The target was a RidA family protein: MIGKRIFSGHPNEEKVGYARAAVVDGWVFLSGTTGFDPDTKQYPPTVEAQCENAFRNLERALKEAGGSLADLVRVLIFCANESDFEKVAPIIRKHCYAARPTNTLVFAKMVAPHMLVEVEATAKLG

The starting binder was an antibody Fv: VH: EVQLVESGGGLVQPGGSLRLSCAASGFDIDDAWIHWVRQAPGKGLEWVARIDAFFGFIRYADSVKGRFTISADTSKNTAYLQMNSLRAEDTAVYYCAKAMEGVSPLVFEVWGQGTLVTVSS VL: DIQMTQSPSSLSASVGDRVTITCRASQDLSYNGANLLAWYQQKPGKAPKLLIYWANRLQSGVPSRFSGSGSGTDFTLTISSLQPEDFATYYCQQTLSDTPTFGQGTKVEIK

Predicted starting complex, target first:
């Protein structure tokens, strides 16, 4: 096994066999991260609240790896609904502007219909 | 403290024009949705328009499309409502409002005090 | 547009009373496990103030005597023990569609 693995405790990590993040030679590869609220164990209803949570969940994993959102170099963003771009764009800017990572945003169906946004990220520790 | 202050209201003739200002303080309008909501005397609330100042996403109520233009000057931290071809039914107190970040672009968490527009001969 | 109808149009109440105000939407406001409805309070000559969002979530700084309930098309704002500062007009607002609409208002007056 190359590098170190970080786990968030989400049951699917064990069931499906994936990590929250992999740290390899100072690179951090983060799995697609949804708007799940770990405190309530639920998804909030709106794409804005989910997008905020997705970046908070990414930040939590990055802190465990020794980094922060300022270390982002690449994000890939999946949105379920075409009308939601204007709702998430300000939130993406807020969380990404310090690092200015490369960005791809596409519209796609998620694993479940209540999942409105998902963010995959790559960071480089410093 | 987060604040919104409207100005530019007044008396105007039907068919005339007026520009309203919404000056923001305590936050950067680049990071927010700004709305105009109006209230005719003795009546309820009617949403008019919204803008995301940084990205330029804009929506209008059908009652004002083609006559009103919402805009923002981020260097002055101010949003504007240009009102053209004014009608008597546009008479109202005009509020600007800030949406609740991270919740919805349509939930209004902060409101200004309003500015009165009267359209009368 | 989604029509919002409030009831009653006005009511008279005393300090300490339990007050309920209803709001009906012309369409189901449920979305992704929540109901996209907000409540506002407006005092004479003042701007509206946000009380509740997503039908039952209390805005920060709003007293706990305010609560919201309901689902689908039928919603209720409850004030458990009316205080002198609560005499105002209350508006519901749907936040589901891109064109937000408000109820006509319910005026709560001193008996």
């Amino acid at each position: 096994m190359i590098g170190k693995r970080i786990f968030s405790g989400h049951p699917n990590e064990e069931k499906v066999g994936y990590a929250r993040a992999a740290v390899v030679d100072g690179w951090v590869f983060l799995s697609g991260t949804t708007g799940f609220d770990p405190d309530t164990k639920q998804y909030p209803p709106t794409v804005e609240a989910q997008c905020e949570n997705a970046f908070r969940n990414l930040e939590r994993a990055l802190k465990e790896a020794g980094g922060s959102l300022a270390d982002l170099v690449r994000v890939l963003i999946f949105c379920a609904n075409e009308s939601d771009f204007e709702k998430v764009a300000p939130i993406i800017r807020k969380h990404c502007y310090a690092a200015r990572p490369t960005n791809t945003l596409v519209f796609a169906k998620m694993v479940a219909p209540h999942m409105l946004v998902e963010v995959e990220a790559t960071a480089k520790l410093g | 403290e987060v604040q919104l202050v409207e100005s530019g209201g007044g008396l105007v003739q039907p068919g005339g024009s007026l520009r309203l200002s919404c000056a923001a303080s305590g936050f950067d309008i680049d990071d927010a949705w700004i709305h105009w909501v109006r209230q005719a005397p003795g009546k309820g609330l009617e949403w008019v328009a919204r803008i995301d100042a940084f990205f330029g996403f804009i929506r209008y109520a059908d009652s004002v499309k083609g006559r009103f233009t919402i805009s923002a000057d981020t260097s002055k931290n101010t949003a504007y409502l240009q009102m053209n071809s004014l009608r008597a039914e546009d008479t109202a107190v005009y509020y600007c409002a800030k949406a609740m970040e991270g919740v919805s672009p349509l939930v209004f968490e902060v409101w200004g005090q309003g500015t009165l527009v009267t359209v009368s001969s | 547009d989604i029509q919002m109808t409030q009831s009653p149009s006005s009511l008279s109440a005393s300090v300490g009373d339990r007050v309920t105000i209803t709001c009906r939407a012309s369409q189901d406001l449920s979305y992704n496990g929540a109901n996209l409805l907000a409540w506002y309070q407006q005092k004479p000559g003042k701007a509206p103030k946000l009380l509740i969002y997503w039908a039952n979530r209390l805005q920060s700084g709003v007293p706990s005597r305010f609560s919201g309930s309901g689902s689908g098309t039928d919603f209720t704002l409850t004030i458990s023990s009316l205080q002198p500062e609560d005499f105002a007009t209350y508006y519901c607002q749907q936040t589901l569609s891109d064109t937000p609409t408000f109820g006509q208002g319910t005026k709560v007056e001193i008996k």

Nothing was measured in a laboratory; every structure and outcome here was computed. Binder residues carry the prefix VH or VL and are numbered sequentially along each chain, not by an antibody numbering scheme. Residues without a prefix belong to the target.

The site had two parts. One was a helical face presenting F85, E86, K87, A89, P90 and R93. In the starting design, VH W33, VH F54, VH F55 and VH F57 rested against it, while VH D31 formed a salt bridge with R93, and VH R50 and VH R59 each formed one with E86. The other part comprised the loop P44, P45 and T46, the helical residues E48 and A49, and the nearby loop residues H114 and L116. CDR-L1, CDR-L2 and CDR-H3 met this second patch. The starting design served as the first lead.

## Design 1: VL Y31D

For this binder, VL Y31D was predicted to hinder binding severely. The CDR-L1 tyrosine had lain against P45 and L116, both nonpolar. With aspartate, the complex could not be modelled reliably, so the new contacts were unknown. A short, charged side chain probably could not replace the ring's surface, and would be costly to strip of water beside such a patch. The mutation was dropped.

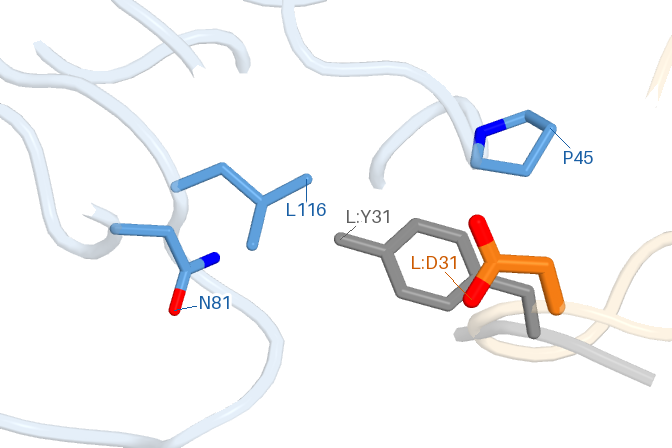
VL Y31D near P45, N81 and L116, with the old side chain in gray, the new one in orange and the target's residues in blue. These views use one predicted model apiece and draw its polar contacts as dashes; the text follows the consensus of the predictions, so the two can differ.

## Design 2: VL W54M

VL W54M yielded a binder expected to grip the target far less firmly than the current lead. In CDR-L2, the tryptophan had spanned P44, P45, T46 and A49, whereas the methionine variant found no dependable binding position. Methionine is also hydrophobic, but it is narrow and flexible, which suggested that this spot needed a broad, rigid surface. Proline rings often stack well on aromatic faces. The tryptophan stayed.

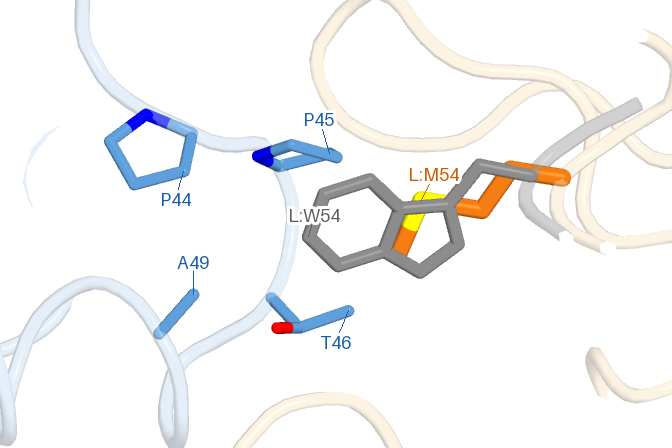
VL W54M with target residues P44, P45, T46 and A49.

## Design 3: VH D31W

For VH D31W, the predicted outcome was essentially no change in affinity. The CDR-H1 aspartate had paired with R93; tryptophan instead leaned on R93, K94 and Y97. Elsewhere, the backbone of VH D30 gained a hydrogen bond to R93, and VH R50 lost its salt bridge with E86. Arginine and lysine offer long aliphatic stems as well as charge, so the new packing may have offset the lost ion pairs. The current lead was kept.

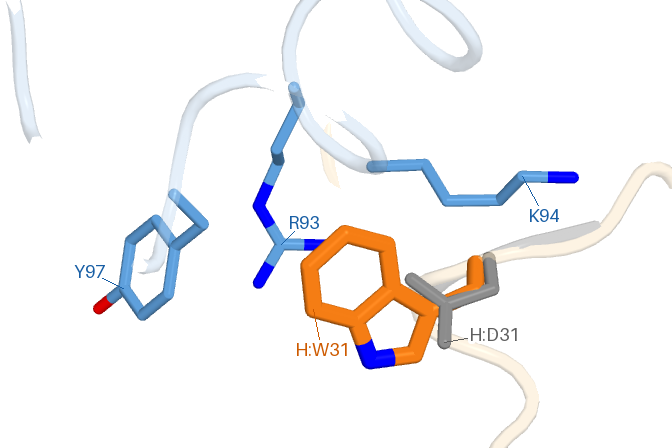
VH D31W beside target residues R93, K94 and Y97.

## Design 4: VH F57Y

After VH F57Y, the binder likely bound far more loosely. This CDR-H2 phenylalanine had nestled against F85, E86 and A89, and the tyrosine variant gave no trustworthy model of the complex. The only chemical difference was a hydroxyl at the ring's tip. That group may have been crowded or left without a hydrogen-bonding partner, but the contacts could not settle the cause. The mutation was not retained.

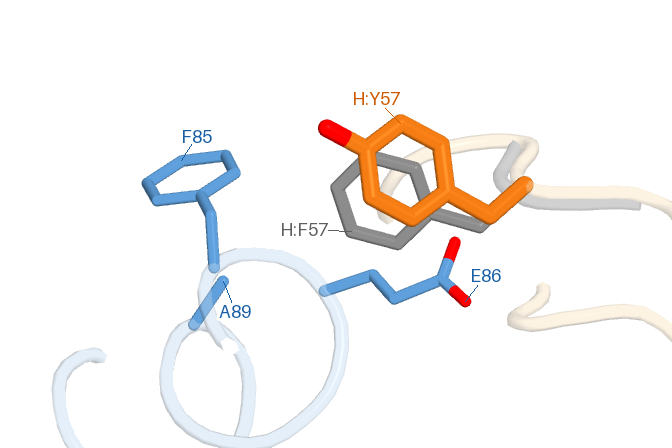
VH F57Y, with the variant laid onto the earlier design's pose, near F85, E86 and A89.

## Design 5: VH V103P

Under VH V103P, the modelled interface became much weaker. The valine, in CDR-H3, had hydrogen-bonded to T46 through its backbone; with proline, the binder's placement was uncertain. Proline has no amide hydrogen to donate and restricts the backbone's angles, so it plausibly removed that bond or bent the loop away from it. Valine was kept.

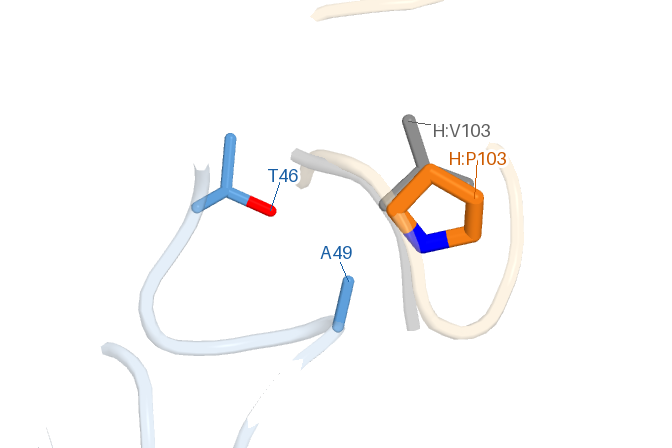
VH V103P with target residues T46 and A49.

## Design 6: VH F54D

With VH F54D, predicted binding was far worse than that of the current lead. The CDR-H2 phenylalanine had rested on R93, an arrangement that can combine nonpolar contact with cation–π attraction. Aspartate might seem a natural partner for arginine, yet no convincing complex emerged. R93 already had an acidic partner in VH D31, and the ring's cover was probably worth more than a second negative charge. The mutation was set aside.

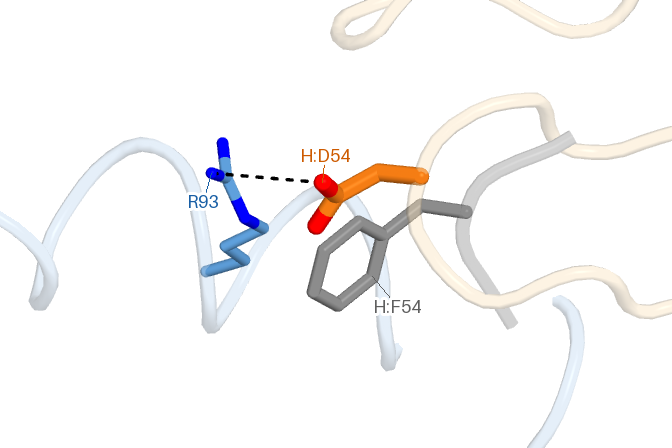
VH F54D next to target residue R93.

## Design 7: VL A34G

For this binder, VL A34G was predicted to help binding. The CDR-L1 alanine had pressed on P45, which glycine only grazed. At the same time, VL N32 gained contact with L116, and the salt bridge between VH R50 and E86 disappeared. Removing a methyl group may have given the loop the room or backbone freedom to settle more closely on the target, although the contacts did not fully explain the gain. This design became the current lead.

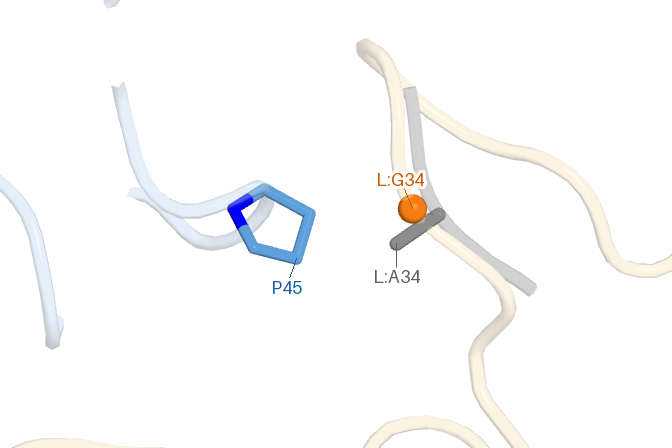
VL A34G beside target residue P45.

## Design 8: VL D98E

VL D98E yielded a binder expected to grip the target about as firmly as the current lead. Neither acid at this CDR-L3 position made lasting contact with the target. Lengthening the side chain by one methylene while preserving its charge presumably mattered little away from the interface. The mutation was not carried forward.

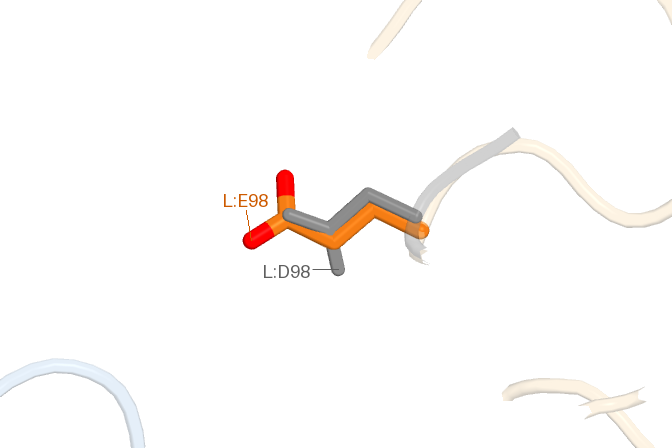
VL D98E, with no target residue close enough to be drawn.

## Design 9: VH D52Y

For VH D52Y, the predicted outcome was a gain of affinity. The CDR-H2 aspartate had scarcely reached P90, whereas tyrosine packed against it. An aromatic ring suits the nonpolar surface of a proline better than a carboxylate does, which probably accounted for the improvement. It came even though VH E101 now lay close to the like-charged E52. The design, carrying VL A34G + VH D52Y, became the current lead.

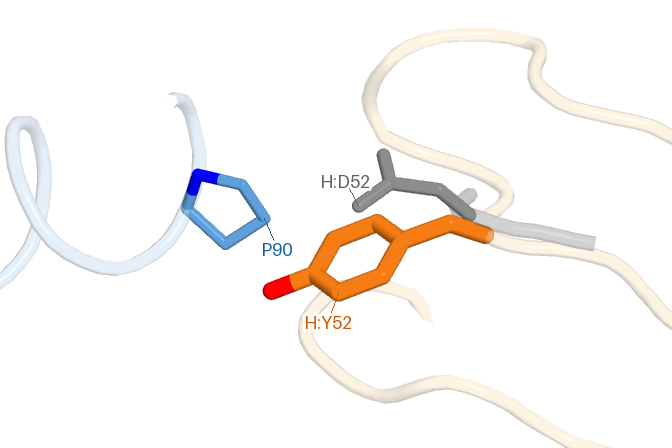
VH D52Y with target residue P90.

## Design 10: VH F57W

After VH F57W, the binder likely bound much as before. In the current lead, the phenylalanine touched F85 and E86; tryptophan touched E86 and P90. VH F55 lost its contact with R93, while VH E101 was no longer close to E52, so gains and losses may have cancelled. Since a larger ring was tolerated, bulk alone seemed unlikely to explain the earlier result with tyrosine, though the two were tested in different leads. Phenylalanine stayed.

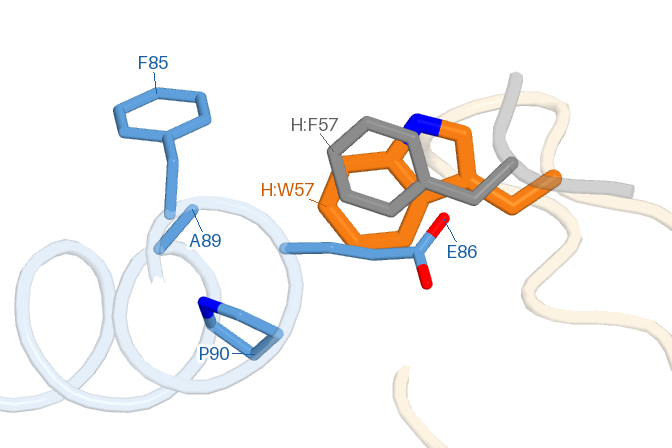
VH F57W among target residues F85, E86, A89 and P90.

## Design 11: VL W54Y

Under VL W54Y, the modelled interface became weaker. Tyrosine preserved the packing on P45 and T46 and added a hydrogen bond to T46, but gave up tryptophan's contacts with P44 and A49. The new bond apparently did not repay the lost coverage. Together with the larger predicted loss for methionine, this suggested that the breadth of the aromatic face mattered here. The current lead was unchanged.

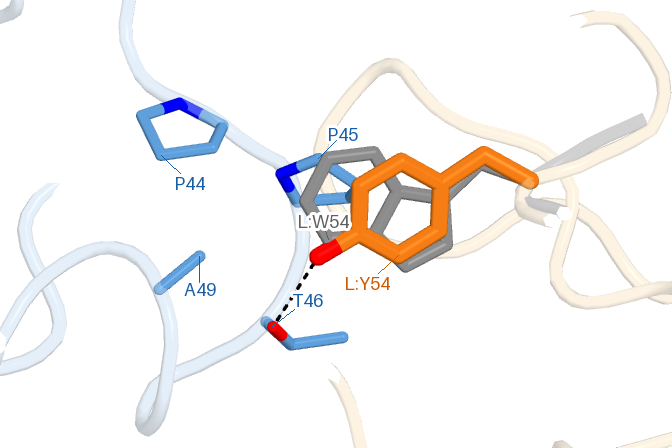
VL W54Y with target residues P44, P45, T46 and A49.

## Design 12: VH V103I

With VH V103I, predicted binding was about equal to that of the current lead. Isoleucine made the same backbone hydrogen bond to T46 as valine. Both are β-branched and, unlike proline, keep their amide hydrogen, consistent with a position that worked mainly through its backbone. The mutation was not adopted.

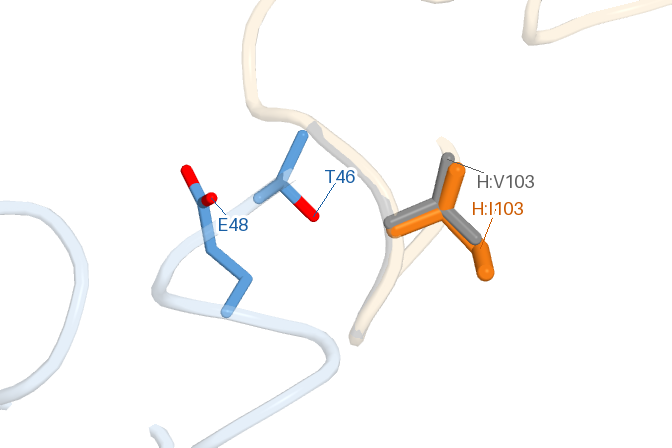
VH V103I near target residues T46 and E48.

## Design 13: VL L36P

For this binder, VL L36P was predicted to hinder binding greatly. In the current lead, this CDR-L1 leucine sat against P45, but proline made no persistent contact with the target. VL W54 also lost its hold on P44 and A49. The leucine may therefore have both covered P45 and supported the tryptophan, or proline may have distorted the loop. Leucine was retained.

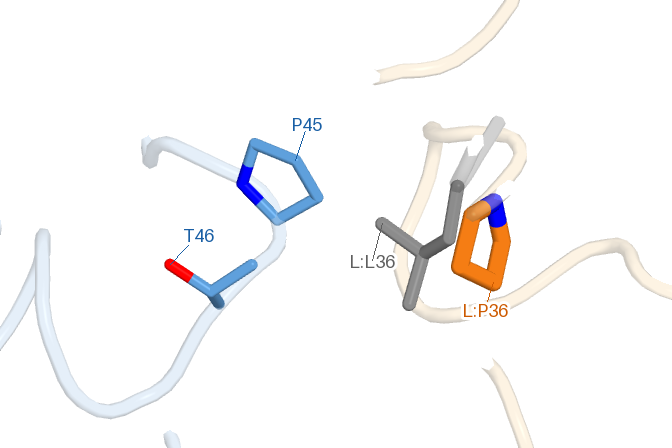
VL L36P near target residues P45 and T46.

## Design 14: VH P105L

VH P105L yielded a binder expected to grip the target more firmly than the current lead. By this stage, the CDR-H3 proline only brushed E48 and K87. Leucine packed on K87 and formed a backbone hydrogen bond to E48, while VH E101 no longer sat close to E52. Replacing proline frees a backbone amide, which probably supplied the new bond, and leucine suits the aliphatic stem of a lysine. The mutation was kept.

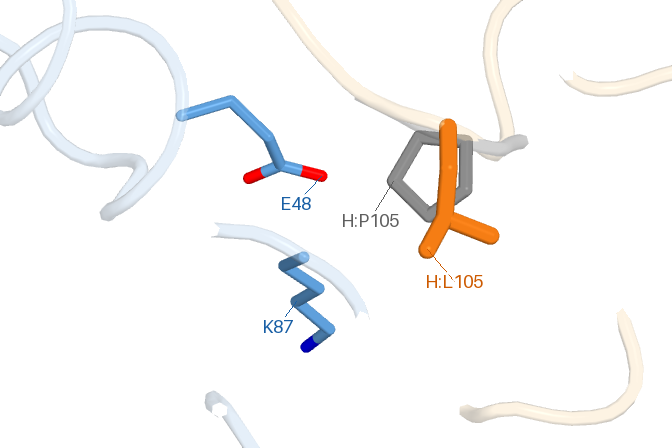
VH P105L with target residues E48 and K87.

## The resulting binder

The best design overall carried VL A34G + VH D52Y + VH P105L. Its complex was modelled with confidence, and it was predicted to bind far better than the starting design.

Its sequence was: VH: EVQLVESGGGLVQPGGSLRLSCAASGFDIDDAWIHWVRQAPGKGLEWVARIYAFFGFIRYADSVKGRFTISADTSKNTAYLQMNSLRAEDTAVYYCAKAMEGVSLLVFEVWGQGTLVTVSS VL: DIQMTQSPSSLSASVGDRVTITCRASQDLSYNGGNLLAWYQQKPGKAPKLLIYWANRLQSGVPSRFSGSGSGTDFTLTISSLQPEDFATYYCQQTLSDTPTFGQGTKVEIK

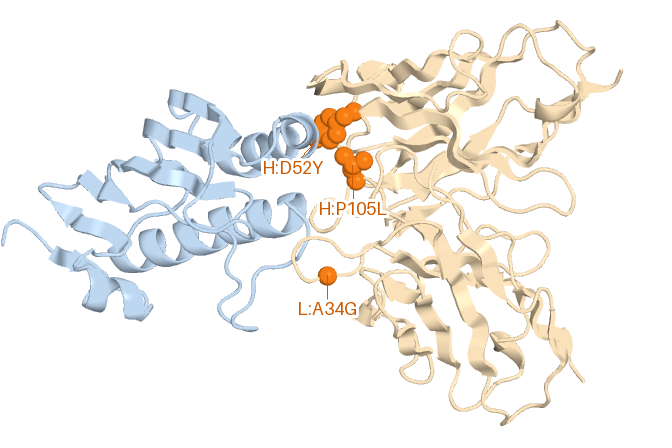
The whole final complex, with the target in pale blue, the binder in pale orange and the side chains that differ from the start as orange spheres.

## What the target wanted

Around P45 and L116, the predictions favored broad nonpolar cover: tryptophan at VL 54, tyrosine at VL 31 and leucine at VL 36. Glycine was preferred to alanine at VL 34, in a loop where VL N32 also hydrogen-bonded to the backbone of H114.

On the helical face, they favored aromatic rings: tyrosine at VH 52 against P90, phenylalanine at VH 54 against R93, and phenylalanine or tryptophan at VH 57. VH W33, VH F55 and the salt bridge from VH R59 to E86 persisted but were never varied. The salt bridges from VH D31 and VH R50 appeared less essential.

In CDR-H3, the predictions favored backbones free to hydrogen-bond with T46 and E48, with valine or isoleucine at VH 103 and leucine at VH 105. They argued against proline at those two positions or at VL 36, aspartate in place of the rings at VL 31 and VH 54, smaller side chains at VL 54, and tyrosine at VH 57.